# Nanobody designs against protein-L-isoaspartate O-methyltransferase

Target, bacterial protein-L-isoaspartate O-methyltransferase: MDYDRLVTHFEELDRSLFLEGEFKAYAEVDSALPIGYGQTISQPSLVLEMTRLLSPEEDSRVLEVGTGSGYQTALLAPFAKEVFTVERIRELSDQAQDRLEALGYGNIRFKVGDGSLGWPEEGPFDRIMVTAAAGRIPEELVDQMKEGGRMVIPVGPPSMQELLLVTKDLMGEVDVEAIENVRFVELKGKYGWR

Starting nanobody, numbered sequentially along its chain: QVQLVESGGGVVQPGRSLRLSCAASGSVPFIFVMGWYRQAPGKQRELVASIEFVGDITNYADSVKGRFTISRDNSKNTMYLQMNSLKPEDTAVYYCYAKQFPPYASSYPDGEEYWGQGTQVTVSS

Computed backbone of the complex, before any changes:
């Protein structure tokens, strides 16, 4: 991917458009902020780094698990052929859809559901971005990765997770690299912290 | 540091109403949840009601639904609990609490919790 173009889009993307109420005033603080329903908009520098690690291409079909506010979705959309985004919470999905459509993104598909199961009807995907913490790597998501594909996913217990880069080579062999410690909200569903 | 000051407690007869207030002061930016817990003698502290500031999303214990209403003043970090149709079982010390979202958090909503000193509510004939 073109990293200079990514940084330019990141710097131009107004995070306040993805926030409500008094938290709009903190849009430029490099921190996660609450967006309601017990959920957050992620720290901007982490969003940028996860996008860089994922490294979508212009012809990439990207699955995003955890639409949230739509902020990460907005950073992905210009660098992919199509983004398929899944959100468990209907109210957040509806808000994100309204924002992203108002901002002019035309290559995003929305689904309300358990994102740990992916979106098999639209798979496989070249890139999978997971923005909530799983207890273990979901098998359905690995199965929905194309050969040559990449997935970025936080995995670990509630106290702390590791951000993992999962790659599938052209032979279908899976490699997992731990990148850094992070702390995310739970990926509610089959692969949560139960 | 966040400081929480409760007011409005007292002694009332069954069926009457009280209104509790809690004002947050100090380092109040990033407060995103406020609420009320109560503790009767010899019992564990239990959630009564909470309000999440984004969307004004409320949550109530089943024992108070339909009788209690939580609200806040958007401009003042002040939270209210309207307690109607009070029962002897509502007798407890009522504690205001708040959660403050930590600065530089990566993506986790759990924040530091702050508690008021408590205000006594006694419902007796």
């Amino acid at each position: 991917m073109d990293y200079d173009r990514l940084v330019t889009h990141f710097e131009e993307l107004d995070r306040s458009l993805f926030l409500e109420g008094e938290f709009k005033a903190y849009a430029e603080v490099d921190s996660a902020l609450p967006i309601g329903y017990g959920q957050t908009i992620s720290q901007p520098s982490l969003v940028l780094e996860m996008t860089r690690l994922l490294s979508p291409e212009e012809d990439s079909r990207v699955l995003e698990v955890g639409t949230g506010s739509g902020y990460q979705t907005a950073l992905l959309a210009p660098f992919a052929k199509e983004v398929f985004t899944v959100e468990r919470i209907r109210e957040l999905s509806d808000q994100a859809q309204d924002r992203l459509e108002a901002l002019g993104y035309g290559n995003i598909r929305f689904k309300v559901g358990d994102g740990s199961l992916g979106w098999p009807e639209e798979g496989p995907f070249d890139r999978i971005m997971v923005t909530a913490a799983a207890g273990r790597i979901p098998e359905e998501l690995v199965d929905q990765m194309k050969e040559g594909g990449r997935m970025v996913i936080p995995v670990g217990p509630p106290s702390m997770q590791e951000l993992l880069l999962v790659t599938k080579d052209l032979m279908g062999e899976v490699d997992v690299e731990a990148i850094e410690n992070v702390r995310f909200v739970e990926l509610k569903g089959k692969y949560g912290w139960r | 540091q966040v400081q929480l000051v409760e007011s409005g407690g007292g002694v009332v007869q069954p069926g009457r109403s009280l209104r509790l207030s809690c004002a947050a002061s100090g380092s109040v930016p990033f407060i995103f949840v406020m609420g009320w817990y109560r503790q009767a003698p010899g019992k564990q502290r239990e959630l009564v009601a909470s309000i999440e500031f984004v969307g004004d999303i409320t949550n109530y214990a089943d024992s108070v639904k339909g009788r209690f209403t939580i609200s806040r003043d958007n401009s003042k970090n002040t939270m209210y609990l309207q307690m109607n149709s009070l029962k002897p079982e509502d007798t407890a010390v009522y504690y205001c609490y708040a959660k403050q979202f930590p600065p530089y958090a990566s993506s986790y909503p759990d924040g530091e919790e702050y508690w008021g000193q408590g205000t006594q509510v006694t419902v007796s004939s």

All structures and outcomes here were computed, and no affinity was measured.

## Design 1

S106Q in CDR3 improved the modelled interface and became the baseline. Serine had only grazed target Ala32 and Gln43. Glutamine packed against target Leu46 and Val182, hydrogen-bonded to the Arg183 backbone, and made a backbone-to-backbone bond with Gln43. Its length and polar tip probably suited this mixed surface.

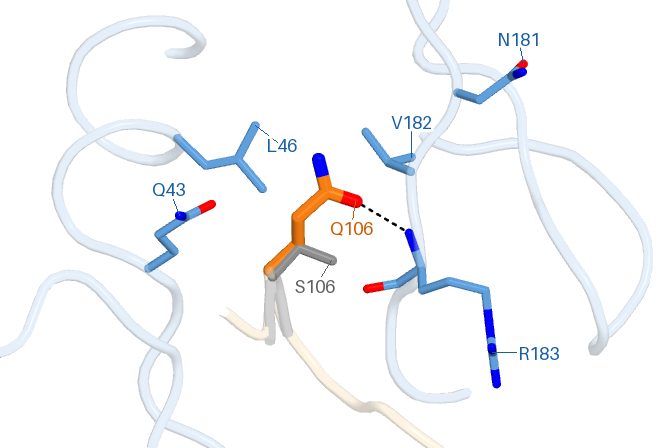
S106Q near target Gln43, Leu46, Val182 and Arg183, with the old side chain gray, the new one orange and the target blue. The close-ups each come from a single predicted structure, whose polar contacts are dashed; only those that persist from model to model count as bonds in the text.

## Design 2

Y104Q in CDR3 left the prediction essentially unchanged, and the baseline stood. A backbone hydrogen bond to target Ser31 faded to slight contact, suggesting that neither this bond nor the tyrosine ring was critical.

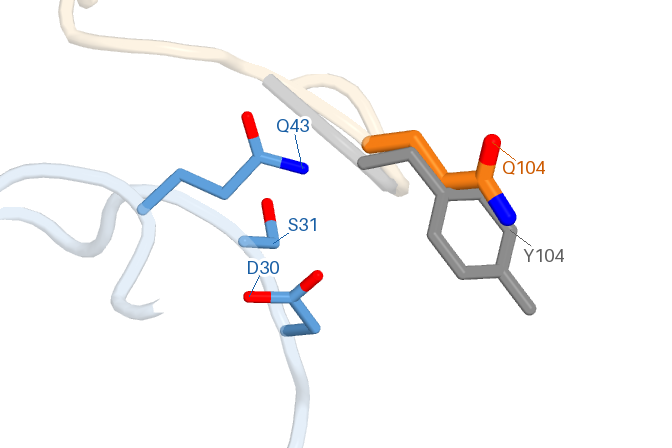
Y104Q near target Asp30, Ser31 and Gln43.

## Design 3

F101L in CDR3 performed on a par with the baseline in silico and was not adopted. Phenylalanine had covered target Ala32, Leu33, Pro34 and Thr40, whereas leucine packed only against Leu33. A fairly large aliphatic side chain was apparently enough.

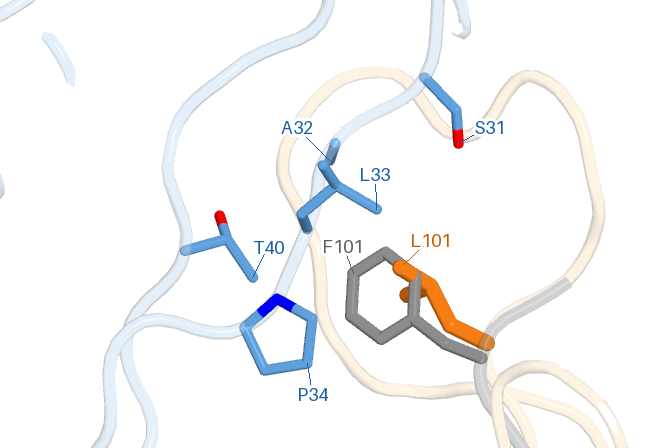
F101L near target Ala32, Leu33, Pro34 and Thr40.

## Design 4

A105S in CDR3 brought neither a predicted gain nor a loss, so alanine stayed. Both residues bonded to target Ser31 and Ala32 through their backbone, and the added hydroxyl found no partner on the target.

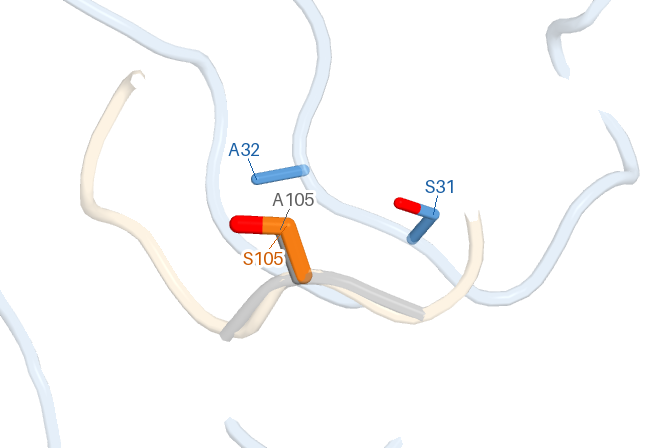
A105S near target Ser31 and Ala32.

## Design 5

F101G and Q106M, both in CDR3, together caused a large predicted loss and were discarded. No reliable binding arrangement emerged. Glycine removed the ring lying on target Leu33 and Pro34, and methionine lacked the amide that had bonded to target Arg183. Either could have been responsible.

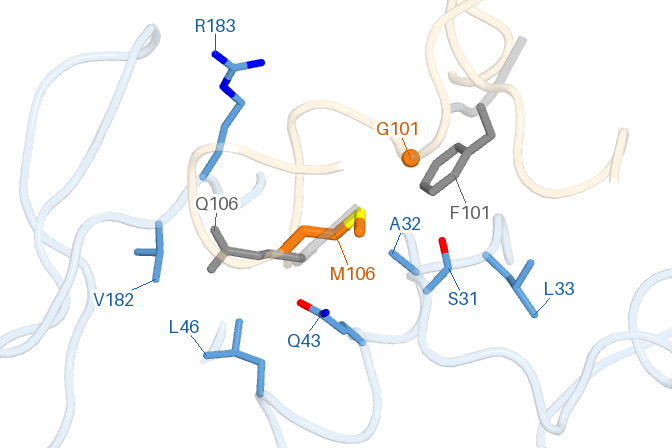
Q106M and F101G near target Ala32, Leu33, Leu46, Val182 and Arg183.

## Design 6

With P103L and Y104G in CDR3, the modelled interface improved, and both entered the baseline. Leucine brushed target Val29 as well as Ser31, which proline had already grazed, while glycine kept the backbone bond to Ser31. These small differences did not explain the gain, though a more flexible loop may have helped.

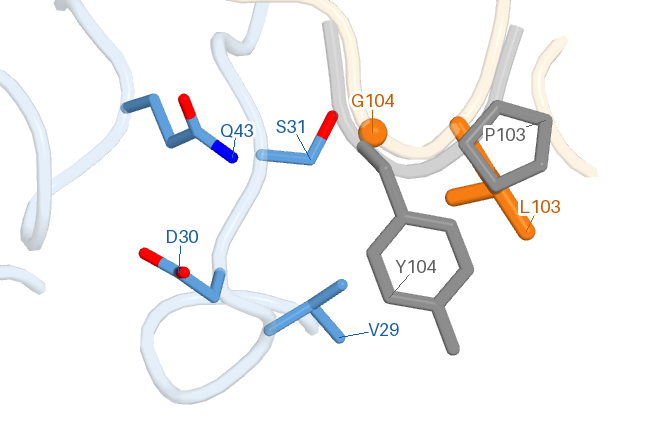
Y104G and P103L near target Val29, Ser31 and Gln43.

## Design 7

F30I in CDR1, E52S in CDR2, and F101V and S107Y in CDR3 underperformed badly in silico and were dropped. The model could not place this binder with confidence. In the baseline, binder Phe30 had packed against target Phe23 and Tyr26, and binder Glu52 had bonded to the backbone of target Tyr37 and Gly38. Binder Ser107 had bonded to target Thr40, Ser42 and Arg183, where tyrosine may have been too bulky. With the ring at 101 also gone, no single cause could be assigned.

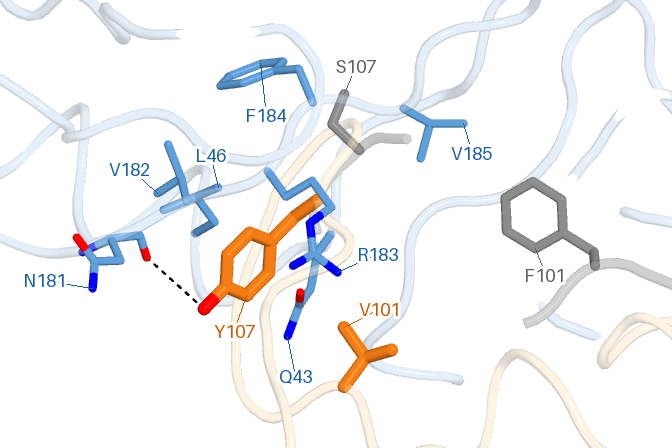
S107Y and F101V, with target Gln43, Arg183, Phe184 and Val185.

## Design 8

V54L in CDR2 made the modelled interface deteriorate sharply, so valine stayed. It had nestled against target Phe23, Pro34, Ile35 and Gly36, but leucine reached only Glu20 and Ile35. Binder Phe32 also lost target Phe23, binder Glu52 lost target Gly36, and binder Arg72 lost its salt bridge to target Glu22. The longer side chain probably pushed its neighbours away from the surface.

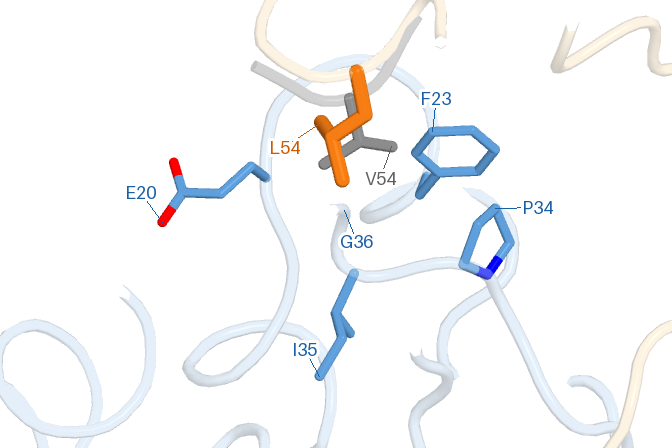
V54L near target Glu20, Phe23, Pro34, Ile35 and Gly36.

## Design 9

F101V in CDR3, now alone, gave a predicted loss and was not kept. Valine retained target Ala32 and Pro34 but missed Leu33 and Thr40. Binder Pro102 and Gly104 gained backbone bonds to target Ser31 and Gln43, respectively. However, binder Ser107 lost bonds to target Thr40 and Ser42, and binder Phe30 left target Phe23. Valine may have been too short to keep the loop seated.

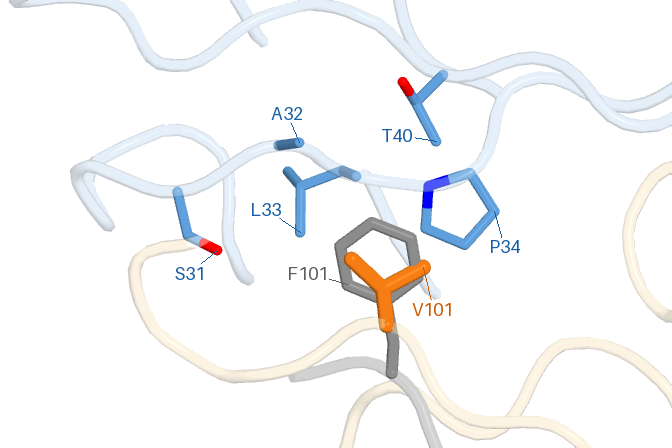
F101V near target Ala32, Leu33, Pro34 and Thr40.

## Design 10

Q106L in CDR3 fell far below the baseline in silico and was set aside. The predicted placement became unreliable. Leucine might have suited target Leu46 and Val182, but its side chain could not bond to the Arg183 backbone. Glutamine's amide, and perhaps its unbranched stem, therefore seemed important.

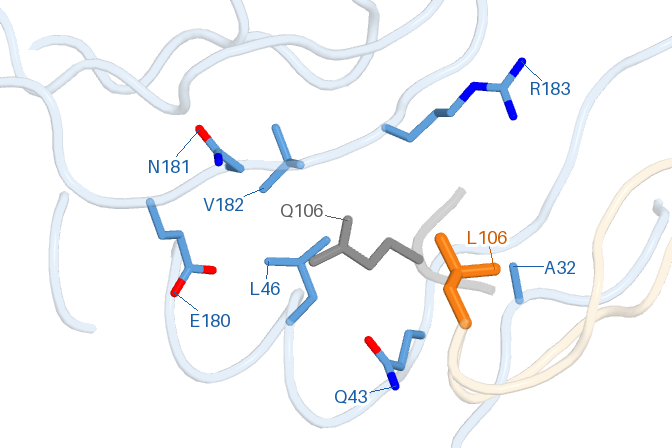
Q106L, overlaid on the baseline's pose, near target Gln43, Leu46, Val182 and Arg183.

## Design 11

V54N in CDR2 produced a large predicted loss and was discarded. No dependable model of the complex resulted. Asparagine likely put a polar group on the mostly nonpolar patch that valine had covered at target Phe23, Pro34 and Ile35.

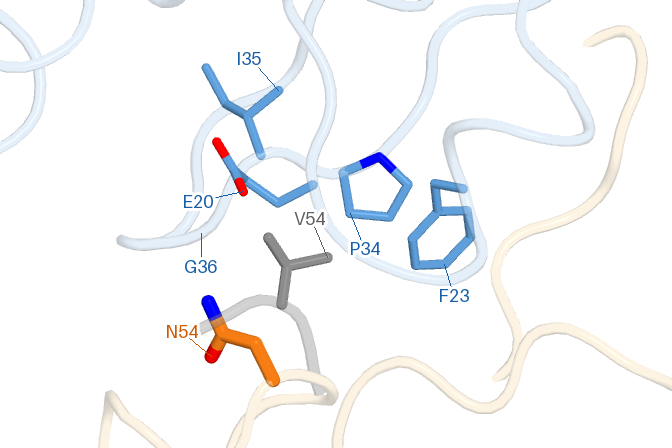
V54N near target Phe23, Pro34, Ile35 and Gly36.

## Design 12

P109A in CDR3 outperformed the baseline in silico and replaced it. Proline had packed against target Thr40, while alanine made no consistent contact, and binder Ser107 lost a hydrogen bond to Thr40. The contacts did not account for the gain. Removing proline's backbone constraint was one possible reason.

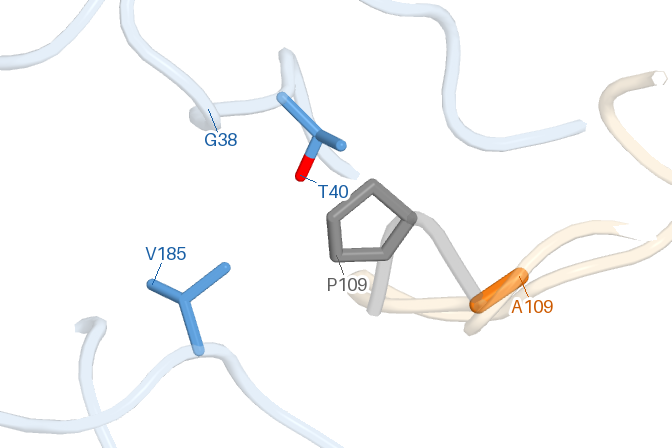
P109A near target Gly38, Thr40 and Val185.

## Design 13

F30L in CDR1, F53K and V54P in CDR2, and Y108G in CDR3 delivered a predicted gain and formed the new baseline. Binder Leu30 kept the packing against target Phe23 and Tyr26 and added a backbone bond to Glu22. Where binder Phe53 had only skimmed target Glu22, lysine formed a salt bridge and also packed against Phe23. Binder Pro54 kept valine's contacts and added target Glu20.

Binder Gly108 preserved the backbone bond to target Arg183 but gave up tyrosine's packing against Arg183, Phe184 and Val185. Binder Phe32 lost target Phe23, and binder Arg72 lost its salt bridge to target Glu22. A closer fit around the target's Glu22 helix was plausible, but no substitution was isolated.

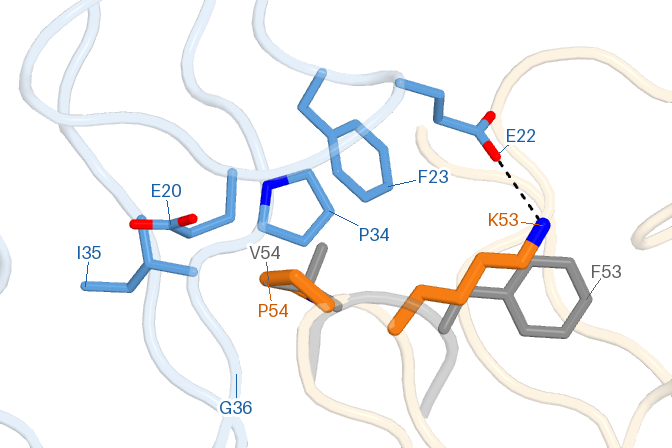
V54P and F53K near target Glu20, Glu22, Phe23, Pro34 and Ile35.

## Design 14

With P54V in CDR2 and L103F in CDR3, the modelled interface deteriorated, and neither was kept. Valine lacked proline's contacts with target Glu20 and Pro34. Binder Leu30 lost its bond to target Glu22, and binder Lys53 its packing against target Phe23. At 103, leucine had by now settled on target Tyr26, and phenylalanine added Val29. The lost contacts pointed tentatively to position 54.

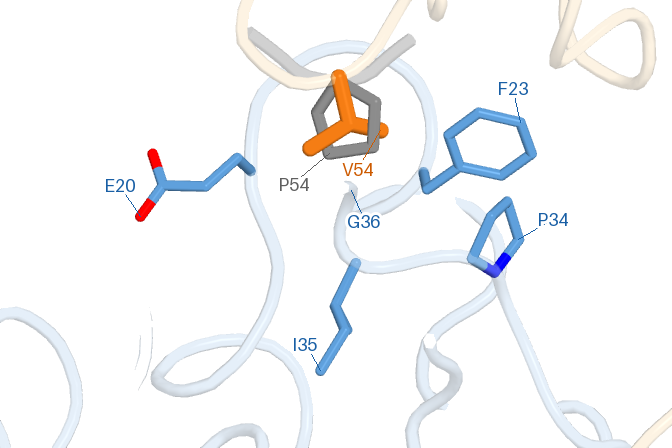
P54V near target Glu20, Phe23, Pro34 and Ile35.

## Design 15

P29D and L30F in CDR1, P54V in CDR2 and G108Y in CDR3 underperformed in silico, leaving the baseline in place. Aspartate grazed only target Tyr26, where proline had also brushed Glu22. Binder Tyr108 regained its packing against target Arg183, Phe184 and Val185. However, position 30 lost its bond to target Glu22, position 54 lost target Glu20, and binder Lys53 again slipped off target Phe23. Proline at 54 may have helped to position that lysine.

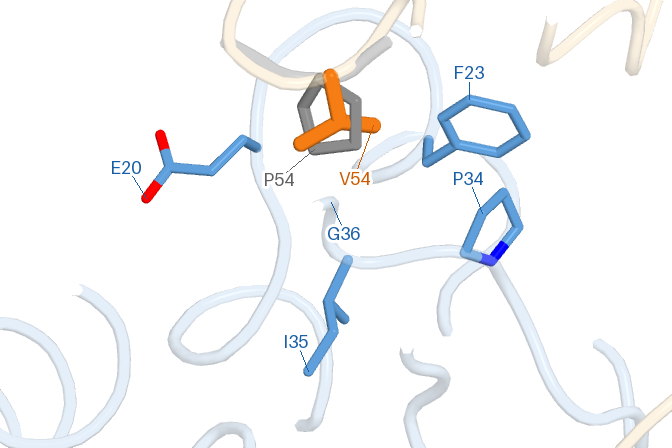
P54V near target Glu20, Phe23, Ile35 and Gly36.

## Design 16

L30I in CDR1, P54A in CDR2, and G104N and G108K in CDR3 brought a large predicted loss and were dropped. Binder Ile30 kept its packing but lost the bond to target Glu22, and Ala54 missed target Glu20 and Gly36. Binder Asn104 no longer held target Ser31. Binder Lys108 lay against the like-charged target Arg183 without the backbone bond. The damage was too scattered to attribute to one substitution.

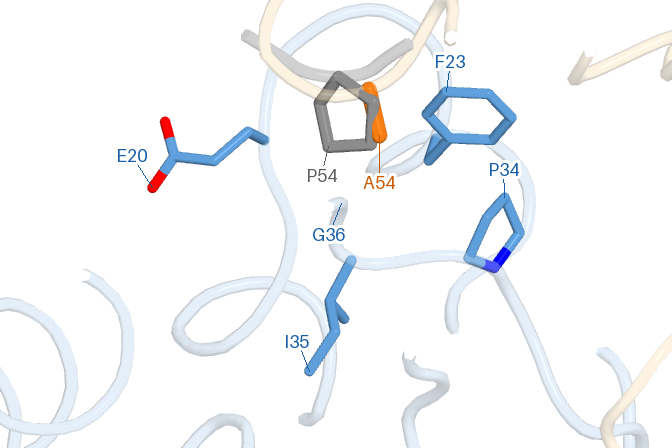
P54A near target Glu20, Phe23, Pro34 and Gly36.

## Design 17

F101Y in CDR3 made the modelled interface deteriorate, so phenylalanine stayed. Tyrosine kept target Ala32, Pro34 and Thr40 but lost Leu33, perhaps because its hydroxyl shifted the ring. Valine had also missed Leu33, whereas the tolerated leucine had retained it, suggesting that this contact mattered most.

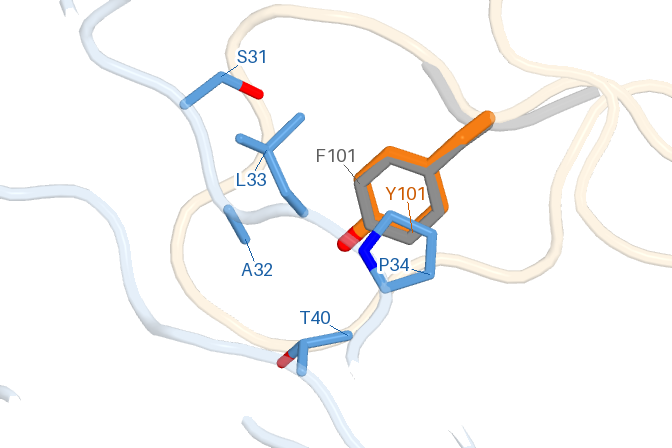
F101Y near target Ala32, Leu33, Pro34 and Thr40.

## Design 18

E52N and P54L in CDR2, with L103K and D110P in CDR3, underperformed severely in silico and were discarded. The binder's position became uncertain. The substitutions removed the glutamate bonded to the backbone of target Tyr37 and Gly38, the leucine on target Tyr26, and the aspartate salt-bridged to target Arg183. Leucine at 54 had already fared poorly alone, but any of these could have contributed.

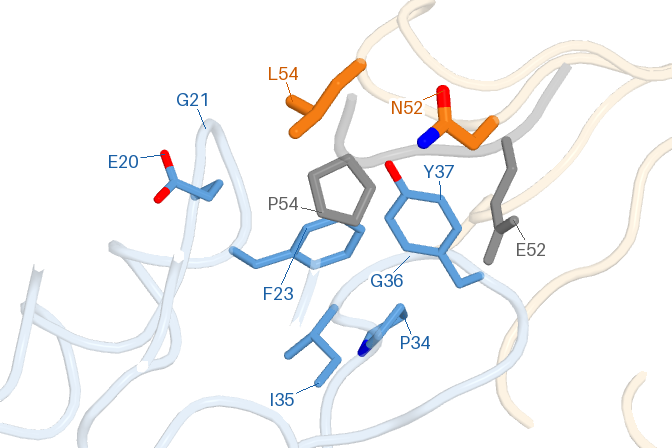
P54L and E52N, overlaid on the baseline's pose, near target Phe23, Ile35, Gly36 and Tyr37.

## What this target wants from a binder

Design 13 was the best overall. It carried F30L, F53K, V54P, P103L, Y104G, S106Q, Y108G and P109A, and its confidently modelled interface far outperformed the starting one.

Final sequence: QVQLVESGGGVVQPGRSLRLSCAASGSVPLIFVMGWYRQAPGKQRELVASIEKPGDITNYADSVKGRFTISRDNSKNTMYLQMNSLKPEDTAVYYCYAKQFPLGAQSGADGEEYWGQGTQVTVSS

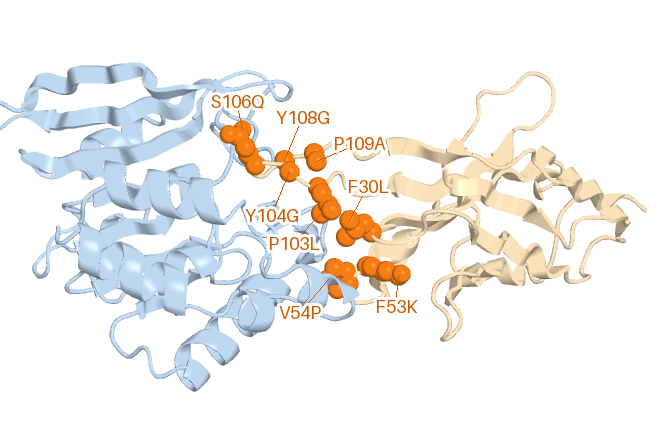
The final complex, with the target pale blue, the binder pale orange and side chains that differ from the start as orange spheres.

The predictions favored a compact, nonpolar residue at binder position 54, against target Phe23 and the Pro34 to Gly36 strand. Proline featured in the best design, and valine was workable. Position 101 needed a sizeable hydrophobic side chain reaching target Leu33, with phenylalanine and leucine both serving. At 106, they favored glutamine, which packed against target Leu46 and Val182 while bonding to the Arg183 backbone.

Other preferences rested on combined substitutions and were less certain. These included binder Leu30 and Lys53 at target Glu22 and Phe23, Glu52 at the target Tyr37 and Gly38 backbone, and Asp110 opposite target Arg183. Binder positions 104, 105, 107 and 108 bonded largely through their backbones, and small residues sufficed there. Alanine was favored over proline at 109.

The predictions argued against leucine or asparagine at 54, valine or tyrosine at 101, and leucine at 106.